Substitutions in a minibinder against a FabA/FabZ dehydratase

The target is a beta-hydroxyacyl-(acyl-carrier-protein) dehydratase of the FabA/FabZ family, from Chlorobiaceae. The site is a partly hydrophobic stretch of beta sheet and its adjoining loops, bordered by positively charged side chains.

Target sequence: MRWLLIDKILEMAPGERALGVKCFSRSDLFFIDHFPGYPIVPGVLQIEMIAQLGGKCILADKQKLLPVLTSVKSAKFRKPIGPGDRVLIHVEVSMRKSYSLAKGSIELDGEHVSFAEVMYGHVPIPSGSINEHTASSLSGLPITGGI

Starting binder, 94 residues: SEAKGLAILREALDVKEDEEEQADGGEETRTEYAMLRAVRNVVLALLKLITDPAQKKQYRINVIEDYADFYKENKLSERGYQRRKRLLAEAKAQ

Co-folded model of the target and the binder:
Amino acid sequence: MRWLLIDKILEMAPGERALGVKCFSRSDLFFIDHFPGYPIVPGVLQIEMIAQLGGKCILADKQKLLPVLTSVKSAKFRKPIGPGDRVLIHVEVSMRKSYSLAKGSIELDGEHVSFAEVMYGHVPIPSGSINEHTASSLSGLPITGGI
Amino acid sequence: SEAKGLAILREALDVKEDEEEQADGGEETRTEYAMLRAVRNVVLALLKLITDPAQKKQYRINVIEDYADFYKENKLSERGYQRRKRLLAEAKAQ
């Protein structure tokens, strides 16, 4: 489930905001069980879409930190999203030195139908390369947003 | 010392008195203090993951600065803000 939740990044203002797109197909496997005869995109995946885009926005600022998703402060889903839908994912990020907040929404057909606020803790990246970070300090743990 | 640095941090993270002082501040004020409690849990957990003493000290400083900035930007307790400013100076002096 890594980057499958964001098909493209359309706009990127590092550390401030981003705009992404995700298209959903009838063949997406999670529709089989959610729900037979009434396929809708699970709310937890919508939260993850917002969190992944927020994490990418923070990483793009190149502050030598790893944004680790730590909590979902709020989430609201007003209309279902289903097969054949193309959505825009909007995030605005407030970066601090020790943490970040991302406020996000998902837009379907010009209407904002889902909203979430998520929080990241900033883990300092040790002196060393990206290779050393991915191999050395958090073996077996996701690096950002559950990835 | 690490113990003194941690004690300074824990004092900065404790918003209970300030929240009680502003108990009649409405839903927005309650939401802001709840945000600081969420941040507290995050930063204490992440502090345990940092092994380099210099990075750990800087992280504590960053947290106290973030708390002070949050108080000012959201017009929380003035006494709480001034306390965080003093604690920030103490943390930098360690």

All complexes here are predicted, and each effect on binding is judged from the computed interface rather than measured.

Initially, binder helix 2 lays M35, V39, V42 and L46 across the target's strands, from K73 past M119 to V123. Helix 3 follows the target loop containing R96, K97 and S98. Each step alters the baseline, meaning the best design so far. Substitutions always refer to binder residues.

What does V42F/N62S do to the starting design? It is predicted to be very harmful. Binder V42 rests on target T70 and N62 on target K97, but the variant cannot be placed reliably. A phenylalanine ring may crowd the sheet, or serine may offer the loop too little surface.

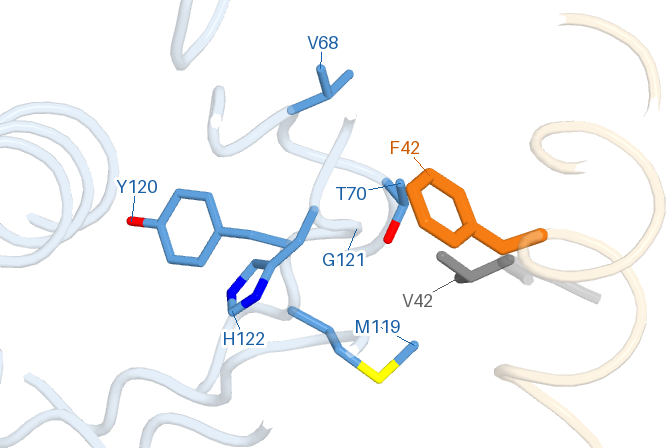
V42F near target T70, M119 and G121, with the old side chain gray, the new one orange and target residues blue. Here and below, any dashes link polar atoms that lie close in one sampled model; the text follows the consensus of the predictions, so the two can differ.

How does V42K/N62W fare at the same positions? It is predicted to bind better and becomes the baseline. Residue 42 moves from target T70 to M119. Where asparagine meets only target K97, tryptophan also reaches L65, S98 and P124, suggesting that its broad ring bridges the loops, though either substitution could supply the gain. Binder Q55 gains a hydrogen bond to the target's P124 backbone and binder D69 a salt bridge to K97, while binder M35 leaves target K73.

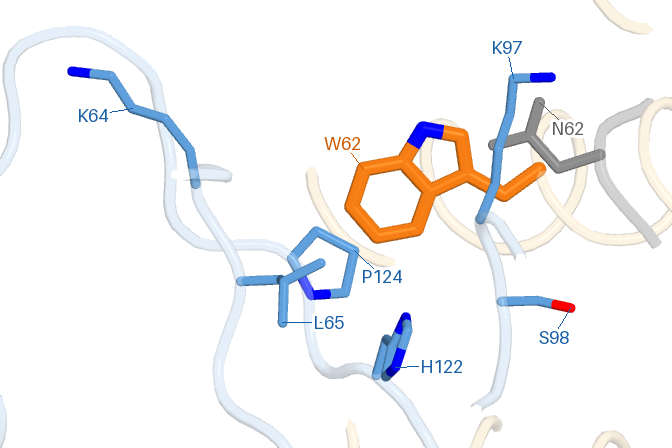
N62W among target L65, K97, S98 and P124.

What follows from E65R/E73D? The pair is predicted to diminish binding sharply. The two glutamates form salt bridges with target K97 and R96, respectively, and no dependable complex emerges without them. Arginine probably repels this basic loop, while aspartate keeps its charge with less reach.

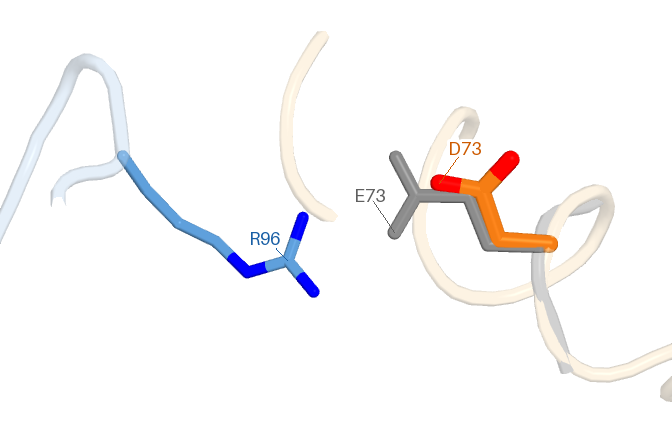
E73D beside target R96.

Does K42Y/Q55I help or hurt? It gives a much poorer predicted binder. In the baseline, K42 touches target M119, while Q55 lies against target P124 and P126. Isoleucine cannot reproduce glutamine's hydrogen bond to the target backbone, and tyrosine may fit the sheet badly, but the variant's placement is too uncertain to tell.

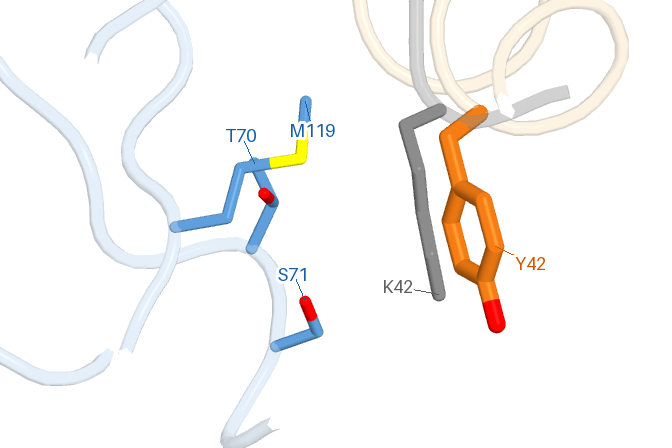
K42Y with target T70, S71 and M119.

What is the effect of L46E/E73F? It is predicted to be severely damaging, leaving no clear binding arrangement. Binder L46 covers target G121, H122 and V123, where a glutamate would probably be costly to shield from water. Phenylalanine, meanwhile, cannot make the salt bridge to target R96.

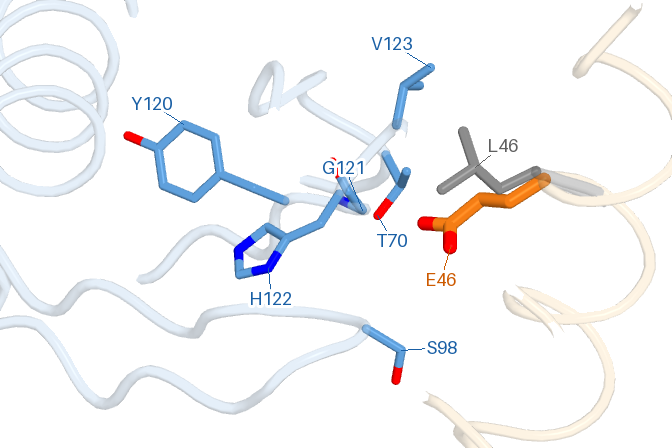
L46E facing target G121, H122 and V123.

How does V63M/E65Q compare with the baseline? It is predicted to bind far worse, and its position on the target is unresolved. Binder V63 sits against target S98, where methionine may be too long. Glutamine resembles E65 in shape but lacks the charge that pairs with target K97.

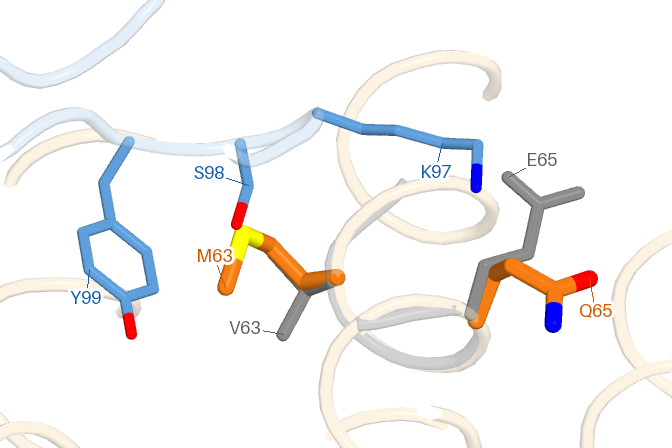
V63M/E65Q alongside target K97, S98 and Y99.

What happens with W62E/E73W? It is predicted to be harmful, and the binder sits differently. Of tryptophan's target partners, E62 retains only P124. The new W73 leans on target K97 in place of the salt bridge to R96, so a ring here apparently does not make up for what the pair removes.

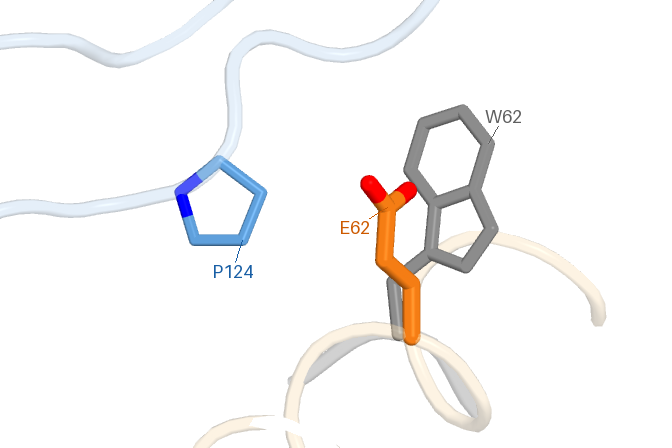
W62E next to target P124.

Where does Y59R/E65K lead? It is predicted to diminish binding greatly, with no trustworthy fit. Binder Y59 touches target S98 and P124 and hydrogen bonds to the S98 backbone, while E65 pairs with target K97. Both replacements bring positive charge toward an already positive loop, making repulsion a plausible cause.

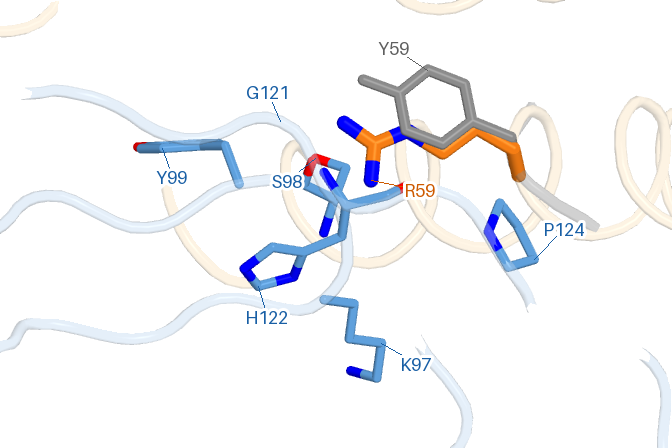
Y59R near target K97, S98, H122 and P124.

How does the design respond to K42M/D69R? It becomes a far poorer predicted binder, without a settled position. Methionine could in principle preserve lysine's contact with target M119. Reversing the charge of D69, which pairs with target K97, is the more obvious chemical problem, although this step cannot separate the two.

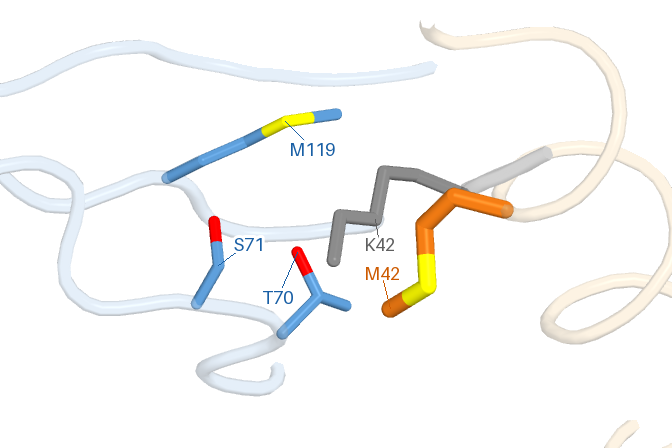
K42M beside target T70, S71 and M119.

What comes of W62N/E73D? It is predicted to be very damaging. Aspartate keeps the salt bridge to target R96, but asparagine touches only K97, giving up target L65, S98 and P124. Binder L46 also loses target H122, and Q55 loses its backbone hydrogen bond and target P126. The pattern suggests that the missing ring matters, without clearing aspartate.

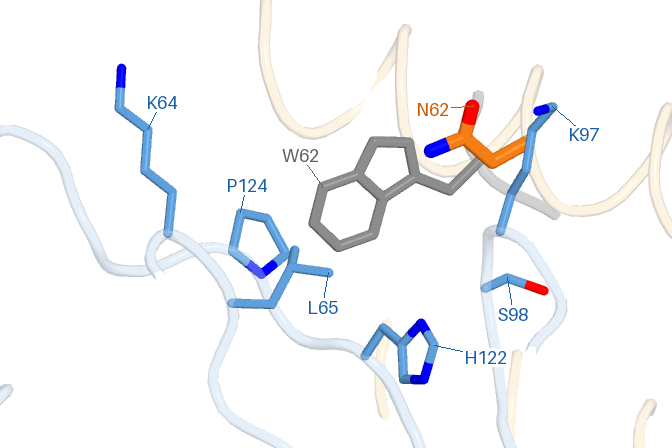
W62N amid target L65, K97, S98 and P124.

Is W62D/E65Y a gain or a loss? It is predicted to bind worse. D62 reaches target K97 and S98 but not L65 or P124, and Y65 lies against K97 without a salt bridge. Binder V39, K42 and L46 lose target Y99, M119 and H122, respectively. New contacts from L46 to target V68 and from D66 to target Y99 seem insufficient compensation.

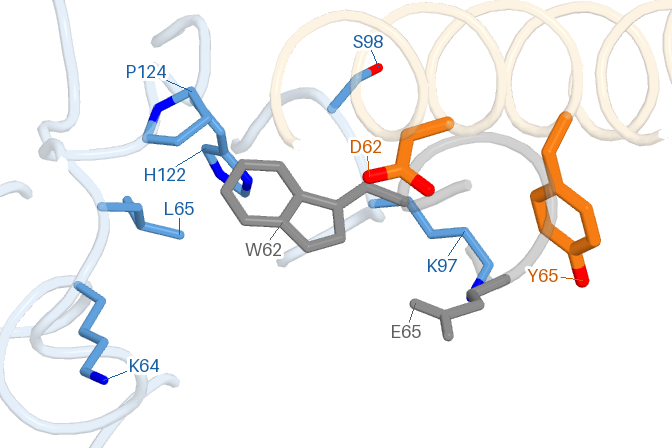
W62D/E65Y with target L65, K97, S98 and P124.

What if K42F/L46A redistributes bulk along helix 2? It is predicted to be strongly harmful. F42 leaves target M119 for V68, T70 and the G121 to V123 stretch formerly covered by L46, while A46 only grazes V123. The binder shifts, bringing T31 and M35 onto target K73, but V39 loses target Y99, Y59 loses its packing against S98, and Q55 its hydrogen bond. A well-surrounded ring may thus come at a price elsewhere.

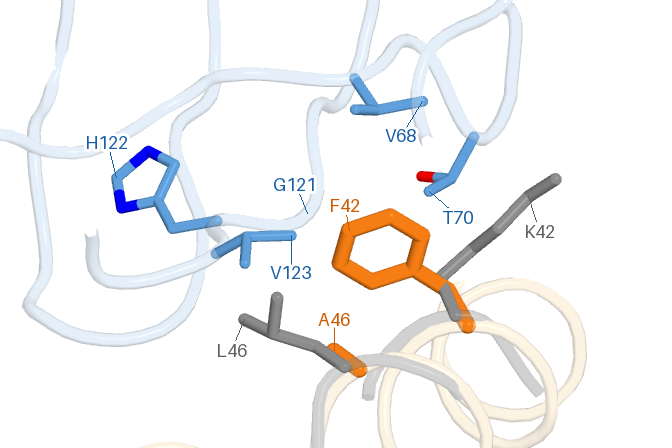
K42F/L46A over target V68, T70, G121, H122 and V123.

How does Y59S/W62Q turn out? It is predicted to bind much worse, and no convincing complex forms. Both original rings lie against target S98 and P124, with Y59 also bonding to the S98 backbone. Smaller polar side chains probably cannot fill that space between the loops.

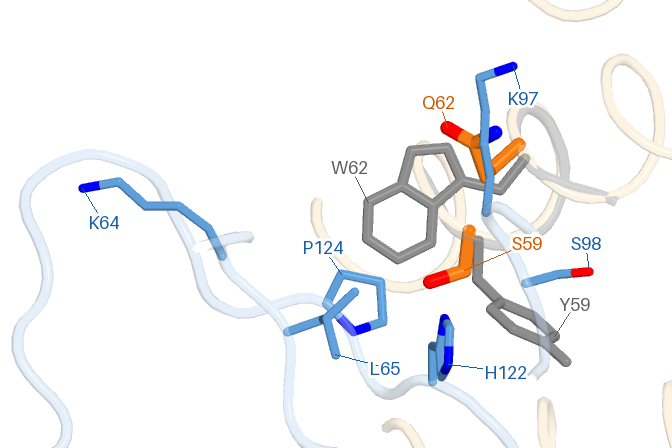
Y59S/W62Q near target L65, K97, S98 and P124.

What does E32H/V39L do? It is predicted to boost binding greatly and is carried forward. E32 has no lasting target contact, whereas H32 hydrogen bonds to target K73. Leucine keeps valine's contact with target Y99 and extends to M119, plausibly filling this hydrophobic patch better. Either or both may account for the gain.

The binder also shifts. M35 meets target K73 and M119, I50 meets target V123, and K42 exchanges target M119 for V68 and T70. Binder Q55 gives up its hydrogen bond and target P126, and Y59 now bonds to the target's H122 backbone.

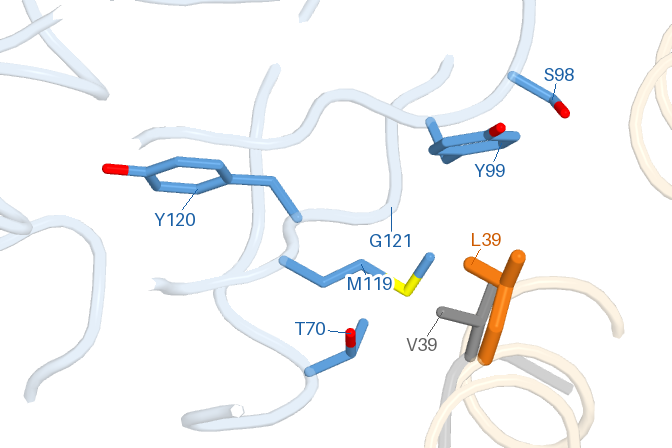
V39L facing target T70, Y99 and M119.

How does M35Q/K42V perform on this baseline? It is a much poorer predicted binder. Q35 still touches target K73 and M119, although its polar amide may suit them less well than methionine does. Valine keeps target T70 but misses V68. The H32 hydrogen bond to target K73 disappears, as do the contacts of L46 with target H122 and I50 with target V123.

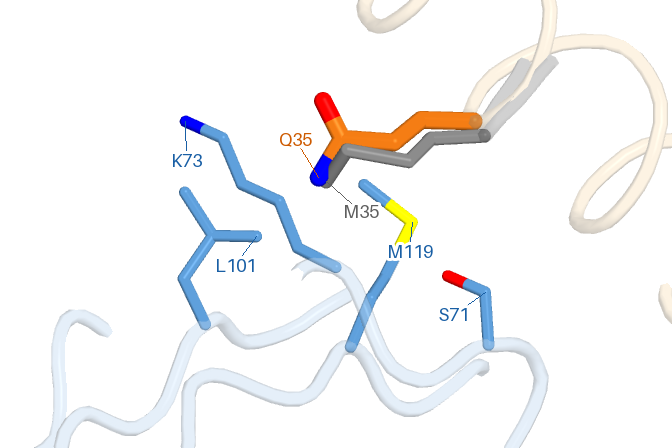
M35Q among target S71, K73, L101 and M119.

What is the result of Y59L/W62Y? It is predicted to be highly damaging. Leucine keeps target P124 but loses V123 and the hydrogen bond to the H122 backbone, and binder L39 slips off target M119. Y62 retains target K97 and P124 and adds S98, so the losses at position 59 offer the likelier explanation.

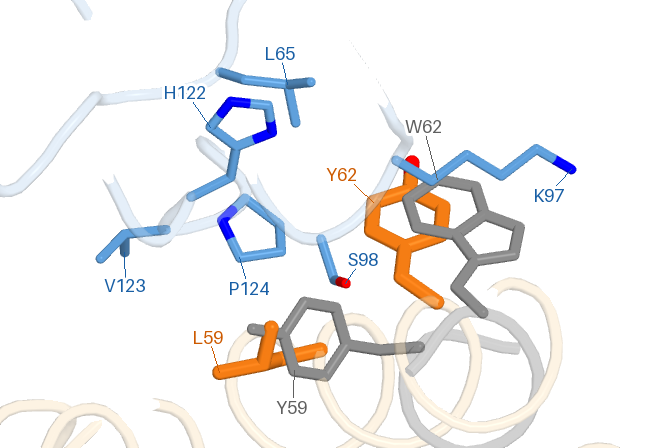
Y59L/W62Y beside target K97, S98, H122, V123 and P124.

Which way does T31I/L46A go? It is predicted to be advantageous and becomes the baseline. Threonine only brushes target K73, whereas isoleucine settles against it, plausibly along the lysine's hydrocarbon stem. Binder H32 also packs there, and E28 adds a salt bridge. Alanine gives up target G121 and H122 but touches V123 and P124. Binder K42 gains target V123 as I50 loses it, and W62 leaves target P124. L46A also appears in the unfavorable pair with K42F, so its partner or the surrounding design seems decisive.

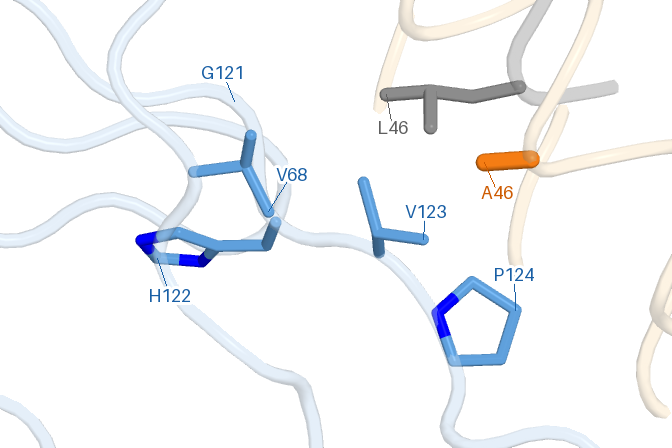
L46A near target G121, H122, V123 and P124.

The best design overall carries T31I/E32H/V39L/V42K/L46A/N62W and is the subject of one further comparison.

What does L39G/D66G do to the baseline? It is predicted to diminish binding severely, leaving no reliable placement. Glycine removes the L39 side chain from target Y99 and M119. It also removes the D66 carboxylate, which hydrogen bonds to target S98 and the backbone of K97 and S98. Both helices may become less stable as well.

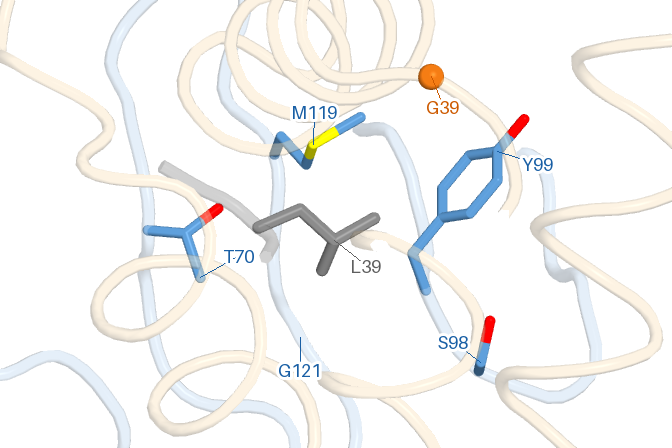
L39G opposite target T70, Y99 and M119.

The design that stands, combining V42K/N62W, E32H/V39L and T31I/L46A, is predicted to bind far better than the start, with a confidently modelled interface.

Final sequence: SEAKGLAILREALDVKEDEEEQADGGEETRIHYAMLRALRNKVLAALKLITDPAQKKQYRIWVIEDYADFYKENKLSERGYQRRKRLLAEAKAQ

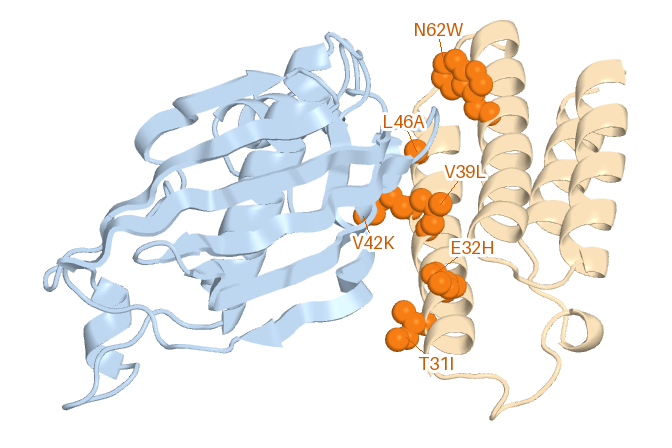
The whole final complex, with the target pale blue, the binder pale orange and side chains that differ from the start as orange spheres.

Because every step pairs two substitutions, preferences at single positions remain inferences. On helix 2, the predictions favor nonpolar side chains: I31 and M35 against target K73, and M35 and L39 over the patch formed by target M119 and Y99. Binder H32 and E28 give K73 polar partners. Lysine is favored at binder position 42, across target V68, T70 and V123. In this setting position 46 can be small, joining L49 and I50 around target P124.

On helix 3, they favor aromatic and acidic residues. Y59 bonds to the target's H122 backbone, W62 lies on target K97, and F70 covers target Y99 and M119. D66 holds the target's K97 and S98 backbone, and E73 pairs with target R96. The predictions disfavor variants that put positive charge at binder positions 59, 65 or 69, place a ring at 42 or an acid at 46, replace Y59, W62, E65 or E73, or strip positions 39 and 66 to glycine.